The starting design is a 79-residue helical minibinder set against a DUF4194 domain-containing protein from Pseudomonadota. All structures and binding effects here come from computation, not measurement.

Target: MSQFWENIAARTDGQHTAEEFEAAAYRLVVEQVIYYADRHSRTAYWMIERYERDFKQALAPLGITIEVNRQLRYAFAQPRHEKAGTASVSQTVLALVLRTIYDEAARIGQLTDDGEVVCDLVELEEKYRLMTSRELPAKGELDSLMKTMKRWGIAKKSEEAGGDGDAGVATSQPYVVVIRPAIVNLLGEAALQRLAQWHVVTSPDDAPNESKPEADDANDGEREAI

Starting binder: MSAKEKLRKFFKDNGIDLSEDEIEELFRGMLEEYGDEDAIEELLEEFSAMIKASGRRILRDIIAVLFEARRRYRRRRRR

Predicted complex (target, then binder):
Amino acid sequence: MSQFWENIAARTDGQHTAEEFEAAAYRLVVEQVIYYADRHSRTAYWMIERYERDFKQALAPLGITIEVNRQLRYAFAQPRHEKAGTASVSQTVLALVLRTIYDEAARIGQLTDDGEVVCDLVELEEKYRLMTSRELPAKGELDSLMKTMKRWGIAKKSEEAGGDGDAGVATSQPYVVVIRPAIVNLLGEAALQRLAQWHVVTSPDDAPNESKPEADDANDGEREAI
Amino acid sequence: MSAKEKLRKFFKDNGIDLSEDEIEELFRGMLEEYGDEDAIEELLEEFSAMIKASGRRILRDIIAVLFEARRRYRRRRRR
Repeated sequence: MSQFWENIAARTDGQHTAEEFEAAAYRLVVEQVIYYADRHSRTAYWMIERYERDFKQALAPLGITIEVNRQLRYAFAQPRHEKAGTASVSQTVLALVLRTIYDEAARIGQLTDDGEVVCDLVELEEKYRLMTSRELPAKGELDSLMKTMKRWGIAKKSEEAGGDGDAGVATSQPYVVVIRPAIVNLLGEAALQRLAQWHVVTSPDDAPNESKPEADDANDGEREAI
Repeated sequence: MSAKEKLRKFFKDNGIDLSEDEIEELFRGMLEEYGDEDAIEELLEEFSAMIKASGRRILRDIIAVLFEARRRYRRRRRR
């Protein structure tokens, strides 16, 4: 057991063991997003939220940054050294469609208490067609894409069928899509704002468009062998 | 038209003026993220269709996707 986690566990009043801290950190890395809204993740979320500095310290040497959204109660991990080829065209397109649905709902205040957006399959099909001029992928491919969206922590299927009052806006379909707030972290809302400011500063009547390397403190470039 | 030329045209058509070095870094980043030039060309076609259908709001999200690929590429090459 790491001495690092033992020291942190000693600072709890017997609330958590070093093994529990280690497991929570591992889950955050493997799952990328930990939601309080998921019952089985609630304790891990509170540990990450309460000991955020310690988790940041534990993961920073691995080139992993974390963000904790305390209002919506989720933690997001961003690995710096991802393998090449982590996305396909169809996965990227679906994520953008889902993000657009999310942003539209958020703009009019139609978020659940956990910051999620419920989207039935009829709505998804219509939006996908409008945005892409293509049909939503067939069931088999859509199921595979939704597994990816779930693995990324940005959307999931919900099989709440039928007759509930809120489910009354749902379709005759067997499930709805729940778009989750970490989709904002995946698509880089803060990076978008910096890019917009960068673009304005480098407009046509301005200096050449040198990229800014500051955001890349990872030191993952060429380095001297020992 | 090559995938890199299509990438350059995509930014030009959307009013974003990038240097050749920036286009090269984006292109290399996209190759590493998506695997080959055919995938890049397909992605740019989808982005263009999305912009026509949804307007400027989706452009911001598309730019974030593209620049994230460049940022990861630069991190892998940084000294």

Residues numbered 80 or higher belong to the target, and all lower numbers mentioned belong to the binder. On the binder's second helix, Tyr34 hydrogen-bonds to Thr92. The third helix lays Leu43, Phe47 and Met50 along a largely nonpolar patch that includes Val89, Val93, Leu96 and Met131, while the fourth reaches Leu192 and Leu195. Each mutant is built on the running best, initially this design, and compared with it.

What does R57E do, given that the binder's Arg57 sits near another positive charge, the target's Arg107?

Result: The ranking is about the same. Glu57 removes the like-charge pairing but finds no lasting partner.

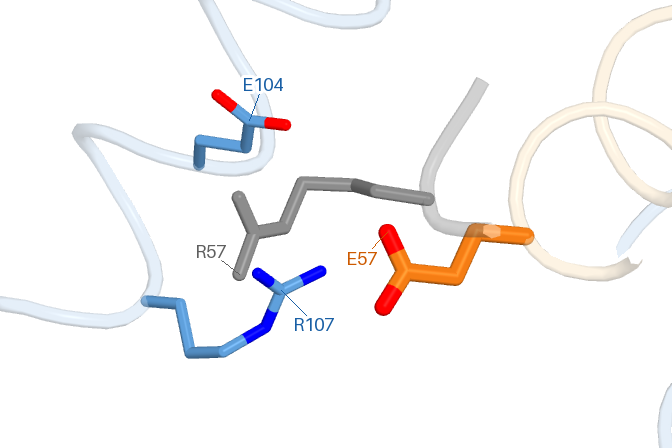
R57E beside target Glu104 and Arg107, with the old side chain gray, the new one orange and target residues blue. Each close-up shows one of several predicted models, with close polar atoms joined by dashes; the text goes by what most predictions agree on, which may be fewer bonds.

How does Y34L+R77G fare? Tyr34 rests against Ala87, Ser88 and its hydrogen-bond partner Thr92, while Arg77, on the fourth helix, has no regular contact.

Result: This mutant ranks far worse, and it cannot be placed reliably on the target. Losing the tyrosine's ring and hydroxyl is a plausible cause, though glycine may also weaken the fourth helix.

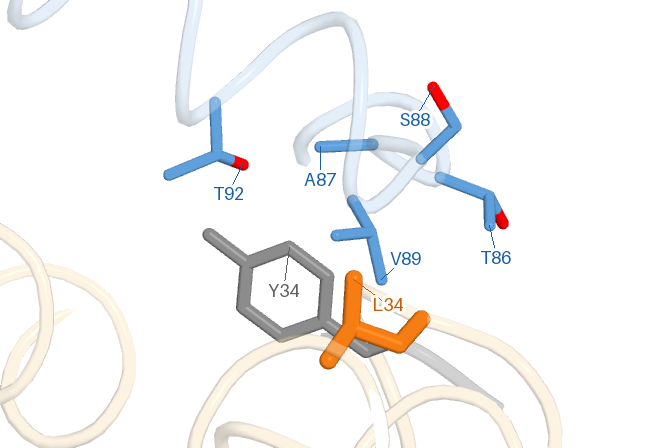
Y34L with target Ala87, Ser88, Val89 and Thr92.

What follows from E46I, where Glu46 of the third helix lies against Val93 and forms a salt bridge with Arg134?

Result: The change is predicted to stabilize the complex and is carried forward. Ile46 touches Val93, Thr132 and Arg134. In a shifted pose, Glu42 takes over the salt bridge, Tyr34 reaches Val89 and Glu22 meets Trp198. A branched hydrocarbon probably suits the surface around Val93 better than a carboxylate does.

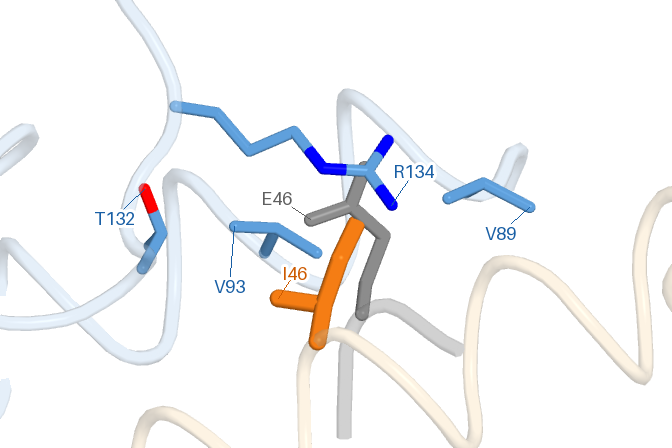
E46I among target Val89, Val93, Thr132 and Arg134.

Glu22, on the second helix, now leans on Trp198. What does E22W do there?

Result: It ranks level with the running best. Trp22 touches the same tryptophan, and a shift moves Ala64 from Ala191 to Leu192, with no evident gain from the larger side chain.

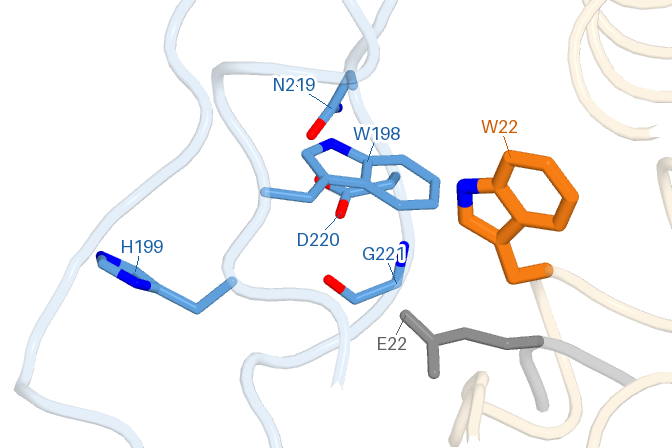
E22W near target Trp198 and His199.

How does D61E+F67A compare? On the fourth helix, Asp61 lies near the similarly charged Asp103, and Phe67 contacts Leu195, Trp198 and His199.

Result: Predicted stability is little changed. Glu61 forms a salt bridge with Arg99 but remains near Asp103, while Ala67 keeps only Trp198. A gain and a loss may cancel.

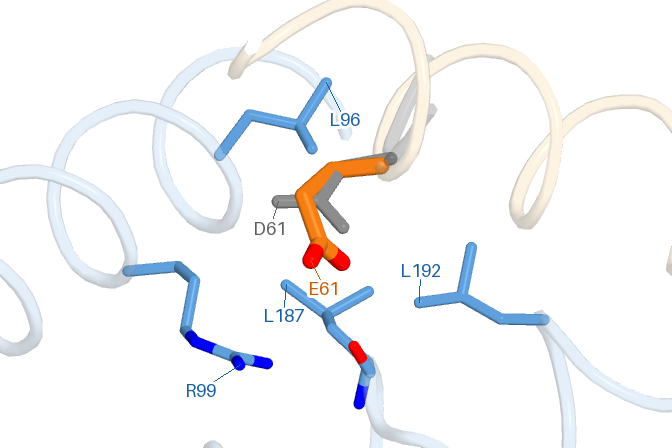
D61E with target Leu96, Arg99, Leu187 and Leu192.

Does R60H matter, when Arg60 of the fourth helix rests on Leu192?

Result: The ranking hardly moves. His60 also lies against Leu192, suggesting that either side chain can supply this contact.

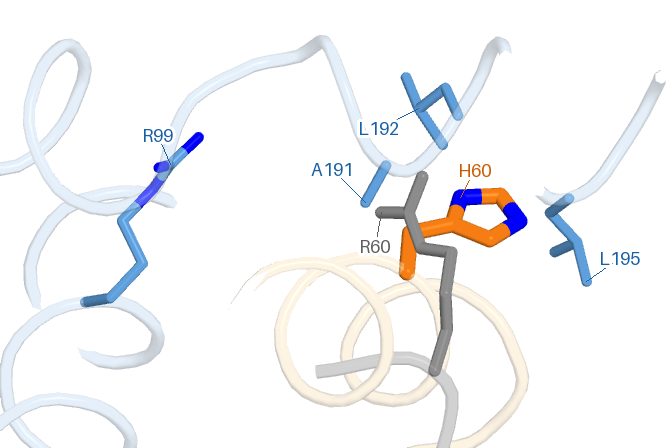
R60H near target Arg99, Ala191, Leu192 and Leu195.

What about A49T+E68T? Ala49 of the third helix touches Thr132, and Glu68 of the fourth pairs with Arg194 while sitting close to the negative Glu82.

Result: The pair ranks about the same. Thr49 keeps the Thr132 contact, and Thr68 gives up both an attraction and a repulsion, which may offset each other.

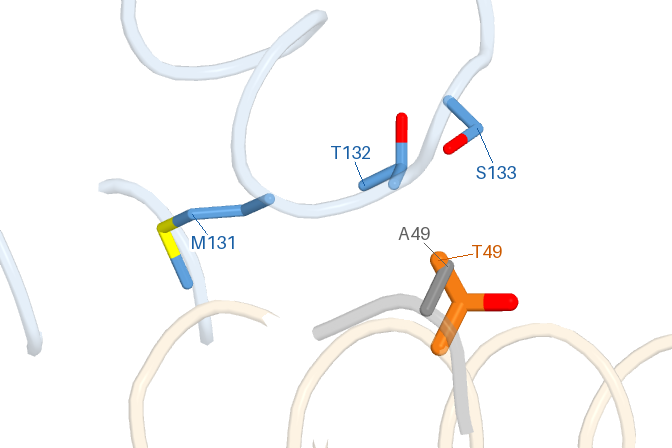
A49T beside target Met131, Thr132 and Ser133.

In the running best, Glu32 of the second helix has no persistent target contact. What does reversing its charge with E32K do?

Result: It is predicted to be neutral. Lys32 only grazes Thr86, so the charge probably has little to act on.

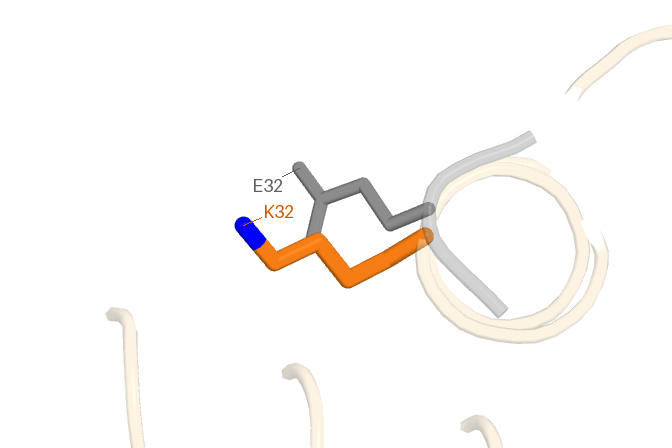
E32K, with no target residue near enough to draw.

How does I62F+R70M turn out, given that on the fourth helix Ile62 just brushes Leu96 and Arg70 lies against Trp198?

Result: The pair is predicted to destabilize the complex greatly. Phe62 presses on Leu96, but Met70 leaves Trp198, and in the altered pose Arg71 parts from Arg194. The bulky ring may displace the helix, or the lost arginine may matter; this mutant cannot separate the two.

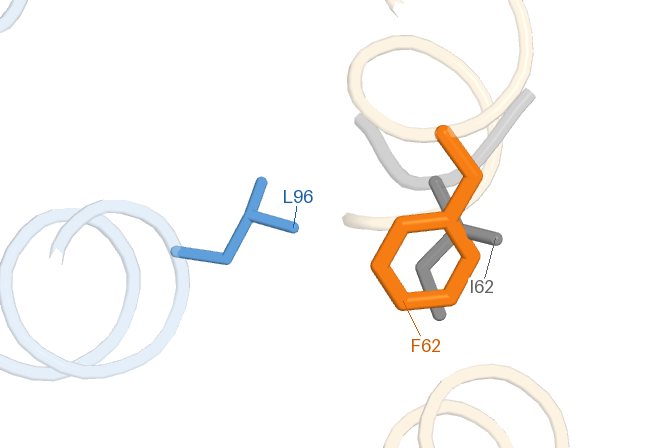
I62F beside target Leu96.

Glu33, on the second helix, hydrogen-bonds to the backbone of Ala87. What happens with E33M?

Result: It ranks neither better nor worse. Met33 settles against Ala87 and bonds to it backbone to backbone, an interaction that needs no particular side chain.

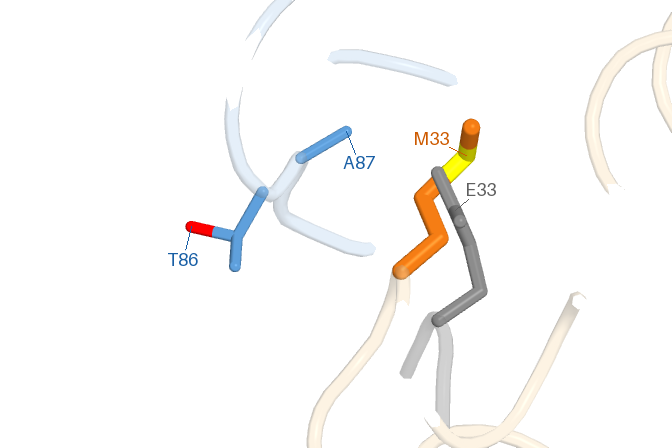
E33M next to target Thr86 and Ala87.

What comes of I16A+E42R? The loop residue Ile16 has no lasting contact in the running best, while Glu42 of the third helix touches Val89 and pairs with Arg134.

Result: The mutant ranks much worse. Ala16 makes no regular contact either, and Arg42 lies against Arg134, with the salt bridge and the Val89 contact gone. Swapping attraction for repulsion is the likely cause, though a cost from trimming Ile16 cannot be excluded.

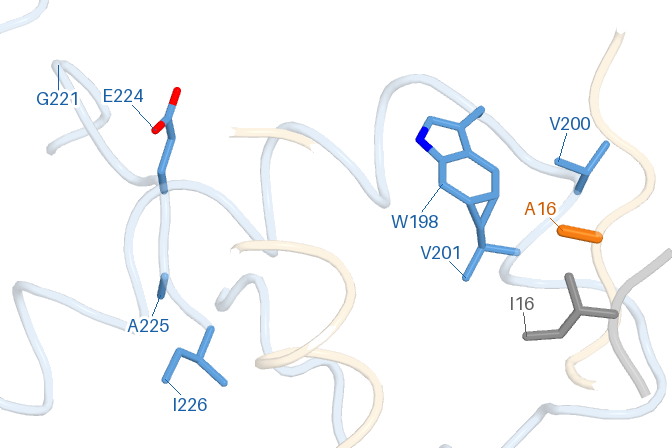
I16A with target Trp198, Val200 and Val201.

What does D17E do in that loop, where Asp17 has no consistent target partner?

Result: The ranking holds about steady. Glu17 is likewise unengaged, and although the pose moves and Glu22 and Arg70 leave Trp198, those losses appear to cost little.

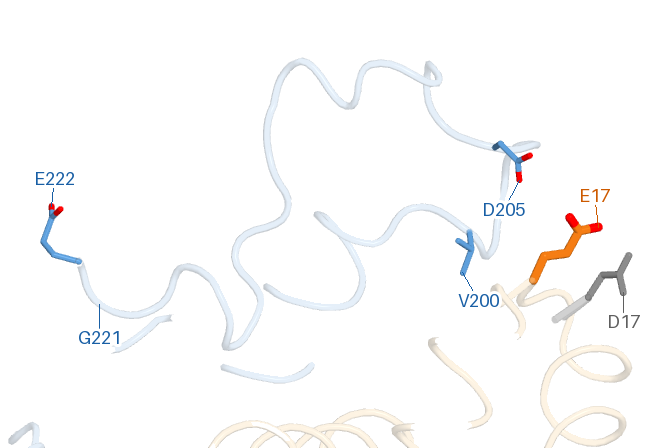
D17E with target Val200, Asp205, Gly221 and Glu222.

How are two added hydroxyls received in F47Y+F67Y? Phe47 sits on Thr92 and Leu96, and Phe67 on Leu195, Trp198 and His199.

Result: Modelled stability stays much the same. Tyr47 keeps both contacts, presumably because the ring survives. Tyr67 moves to Gln197, and Arg60 gains a salt bridge with Glu189 as some packing is lost elsewhere.

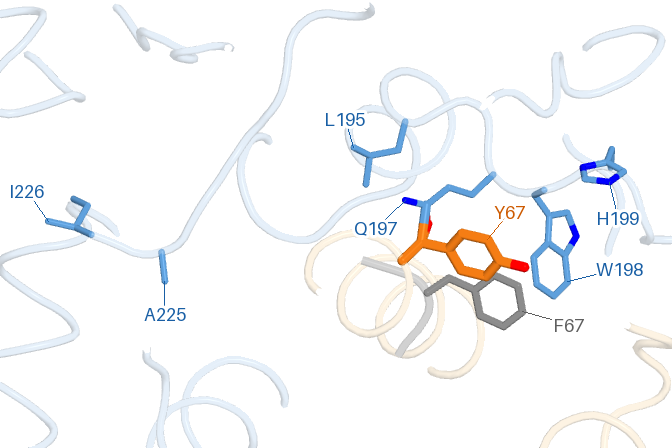
F67Y among target Leu195, Gln197, Trp198 and His199.

The loop's Leu18 only skims Trp198. Does L18I make a difference?

Result: There is no real difference in rank. Ile18 meets Trp198 more fully and Asp61 pairs with Arg99, but Met50 leaves Thr132 and Ile63 leaves Leu195, perhaps an even trade.

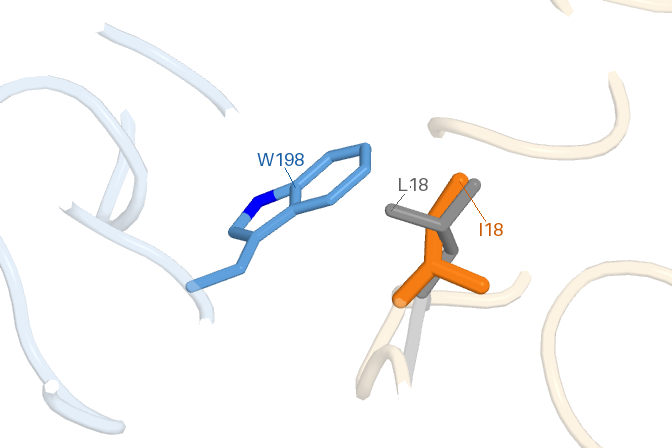
L18I beside target Trp198, with the old binder overlaid on the new pose.

What happens when F47Q puts an amide in place of the ring that covers Thr92 and Leu96?

Result: A large destabilization of the complex is predicted. Gln47 scarcely reaches either residue. Since tyrosine is tolerated here, the site seems to need a broad nonpolar face, which flexible, polar glutamine lacks.

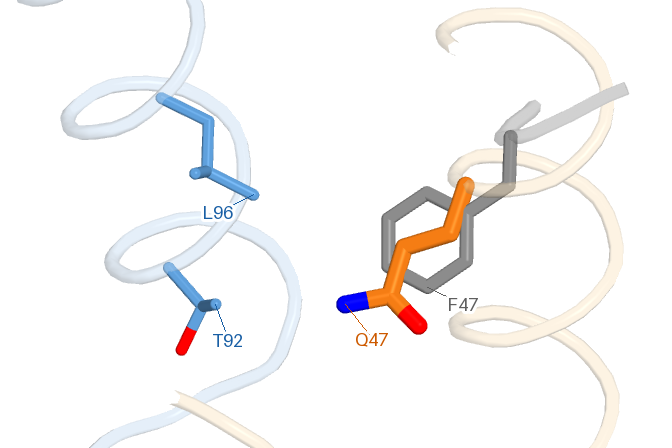
F47Q with target Thr92 and Leu96.

How does E22L+E33A fare, with Glu22 resting on Trp198 and Glu33 bonded to the Ala87 backbone?

Result: It ranks on a par with the running best. Leu22 loses touch with the target, while Ala33 bonds to Ala87 through its own backbone. As the earlier changes at these positions suggest, neither glutamate seems essential.

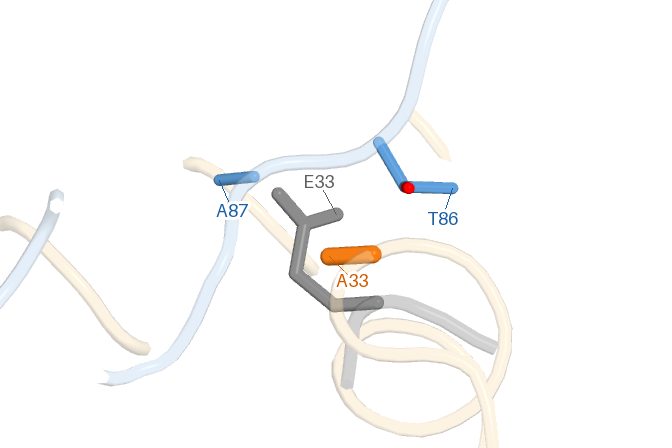
E33A next to target Thr86 and Ala87.

What does D61L+I63M do to the fourth helix, where Asp61 is close to Asp103 and Ile63 contacts Leu195?

Result: This mutant ranks better and becomes the running best. In a shifted pose, Leu61 lies along Arg99 and Met63 keeps the Leu195 contact. Removing the negative charge near Asp103, which Glu61 retains in the earlier mutant, may be what helps, but neither change is tested alone.

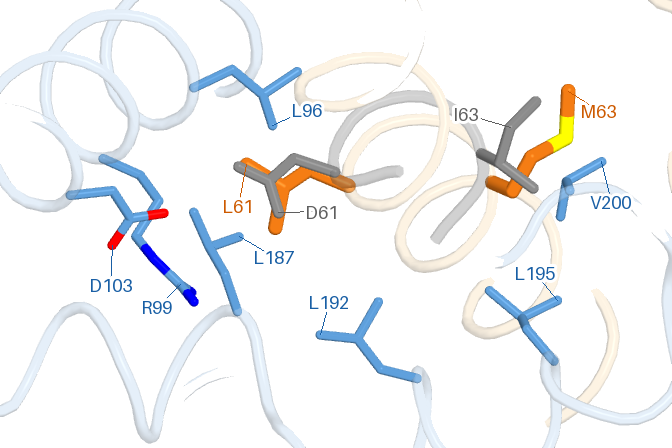
D61L+I63M among target Leu96, Arg99, Asp103, Leu192 and Leu195.

Asp17 now brushes Trp198. What does removing its charge with D17N do?

Result: The ranking is essentially unchanged. Asn17 makes only glancing contact with Val201, in keeping with a peripheral position.

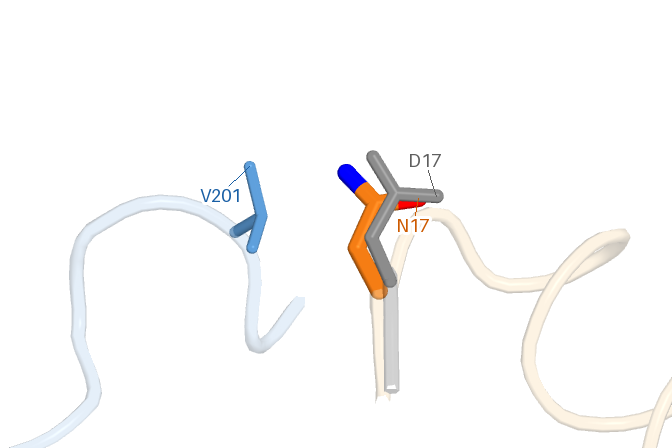
D17N near target Val201, with the old binder overlaid on the new pose.

The best design overall is E46I+D61L+I63M, which ranks far better than the start and has a confidently predicted interface.

Final binder: MSAKEKLRKFFKDNGIDLSEDEIEELFRGMLEEYGDEDAIEELLEIFSAMIKASGRRILRLIMAVLFEARRRYRRRRRR

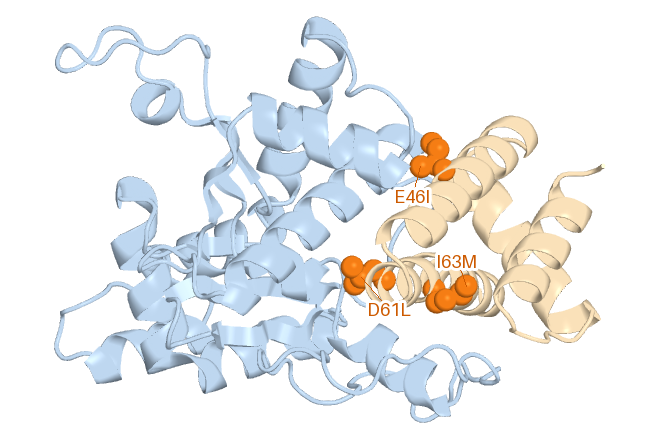
The whole final complex, with the target pale blue, the binder pale orange and the side chains of E46I+D61L+I63M as orange spheres.

The predictions favor a binder whose third helix covers the target's Val89, Thr92, Val93, Leu96 and Met131 with nonpolar side chains: Leu43, Ile46, Met50 and an aromatic ring at position 47. Beside this core, they favor Tyr34 hydrogen-bonded to Thr92 and an acid at position 42 facing Arg134. On the fourth helix, the preferred combination is uncharged Leu61 against Arg99 with Met63 against Leu195. Binder positions 17, 22, 32, 33, 57 and 60 appear tolerant of the changes tried.

The clearest thing to avoid is trading the ring at position 47 for a polar amide. A positive charge at 42, loss of Tyr34, and a bulky ring at 62 together with loss of Arg70 also look unfavorable, though each of these warnings rests on a double mutant.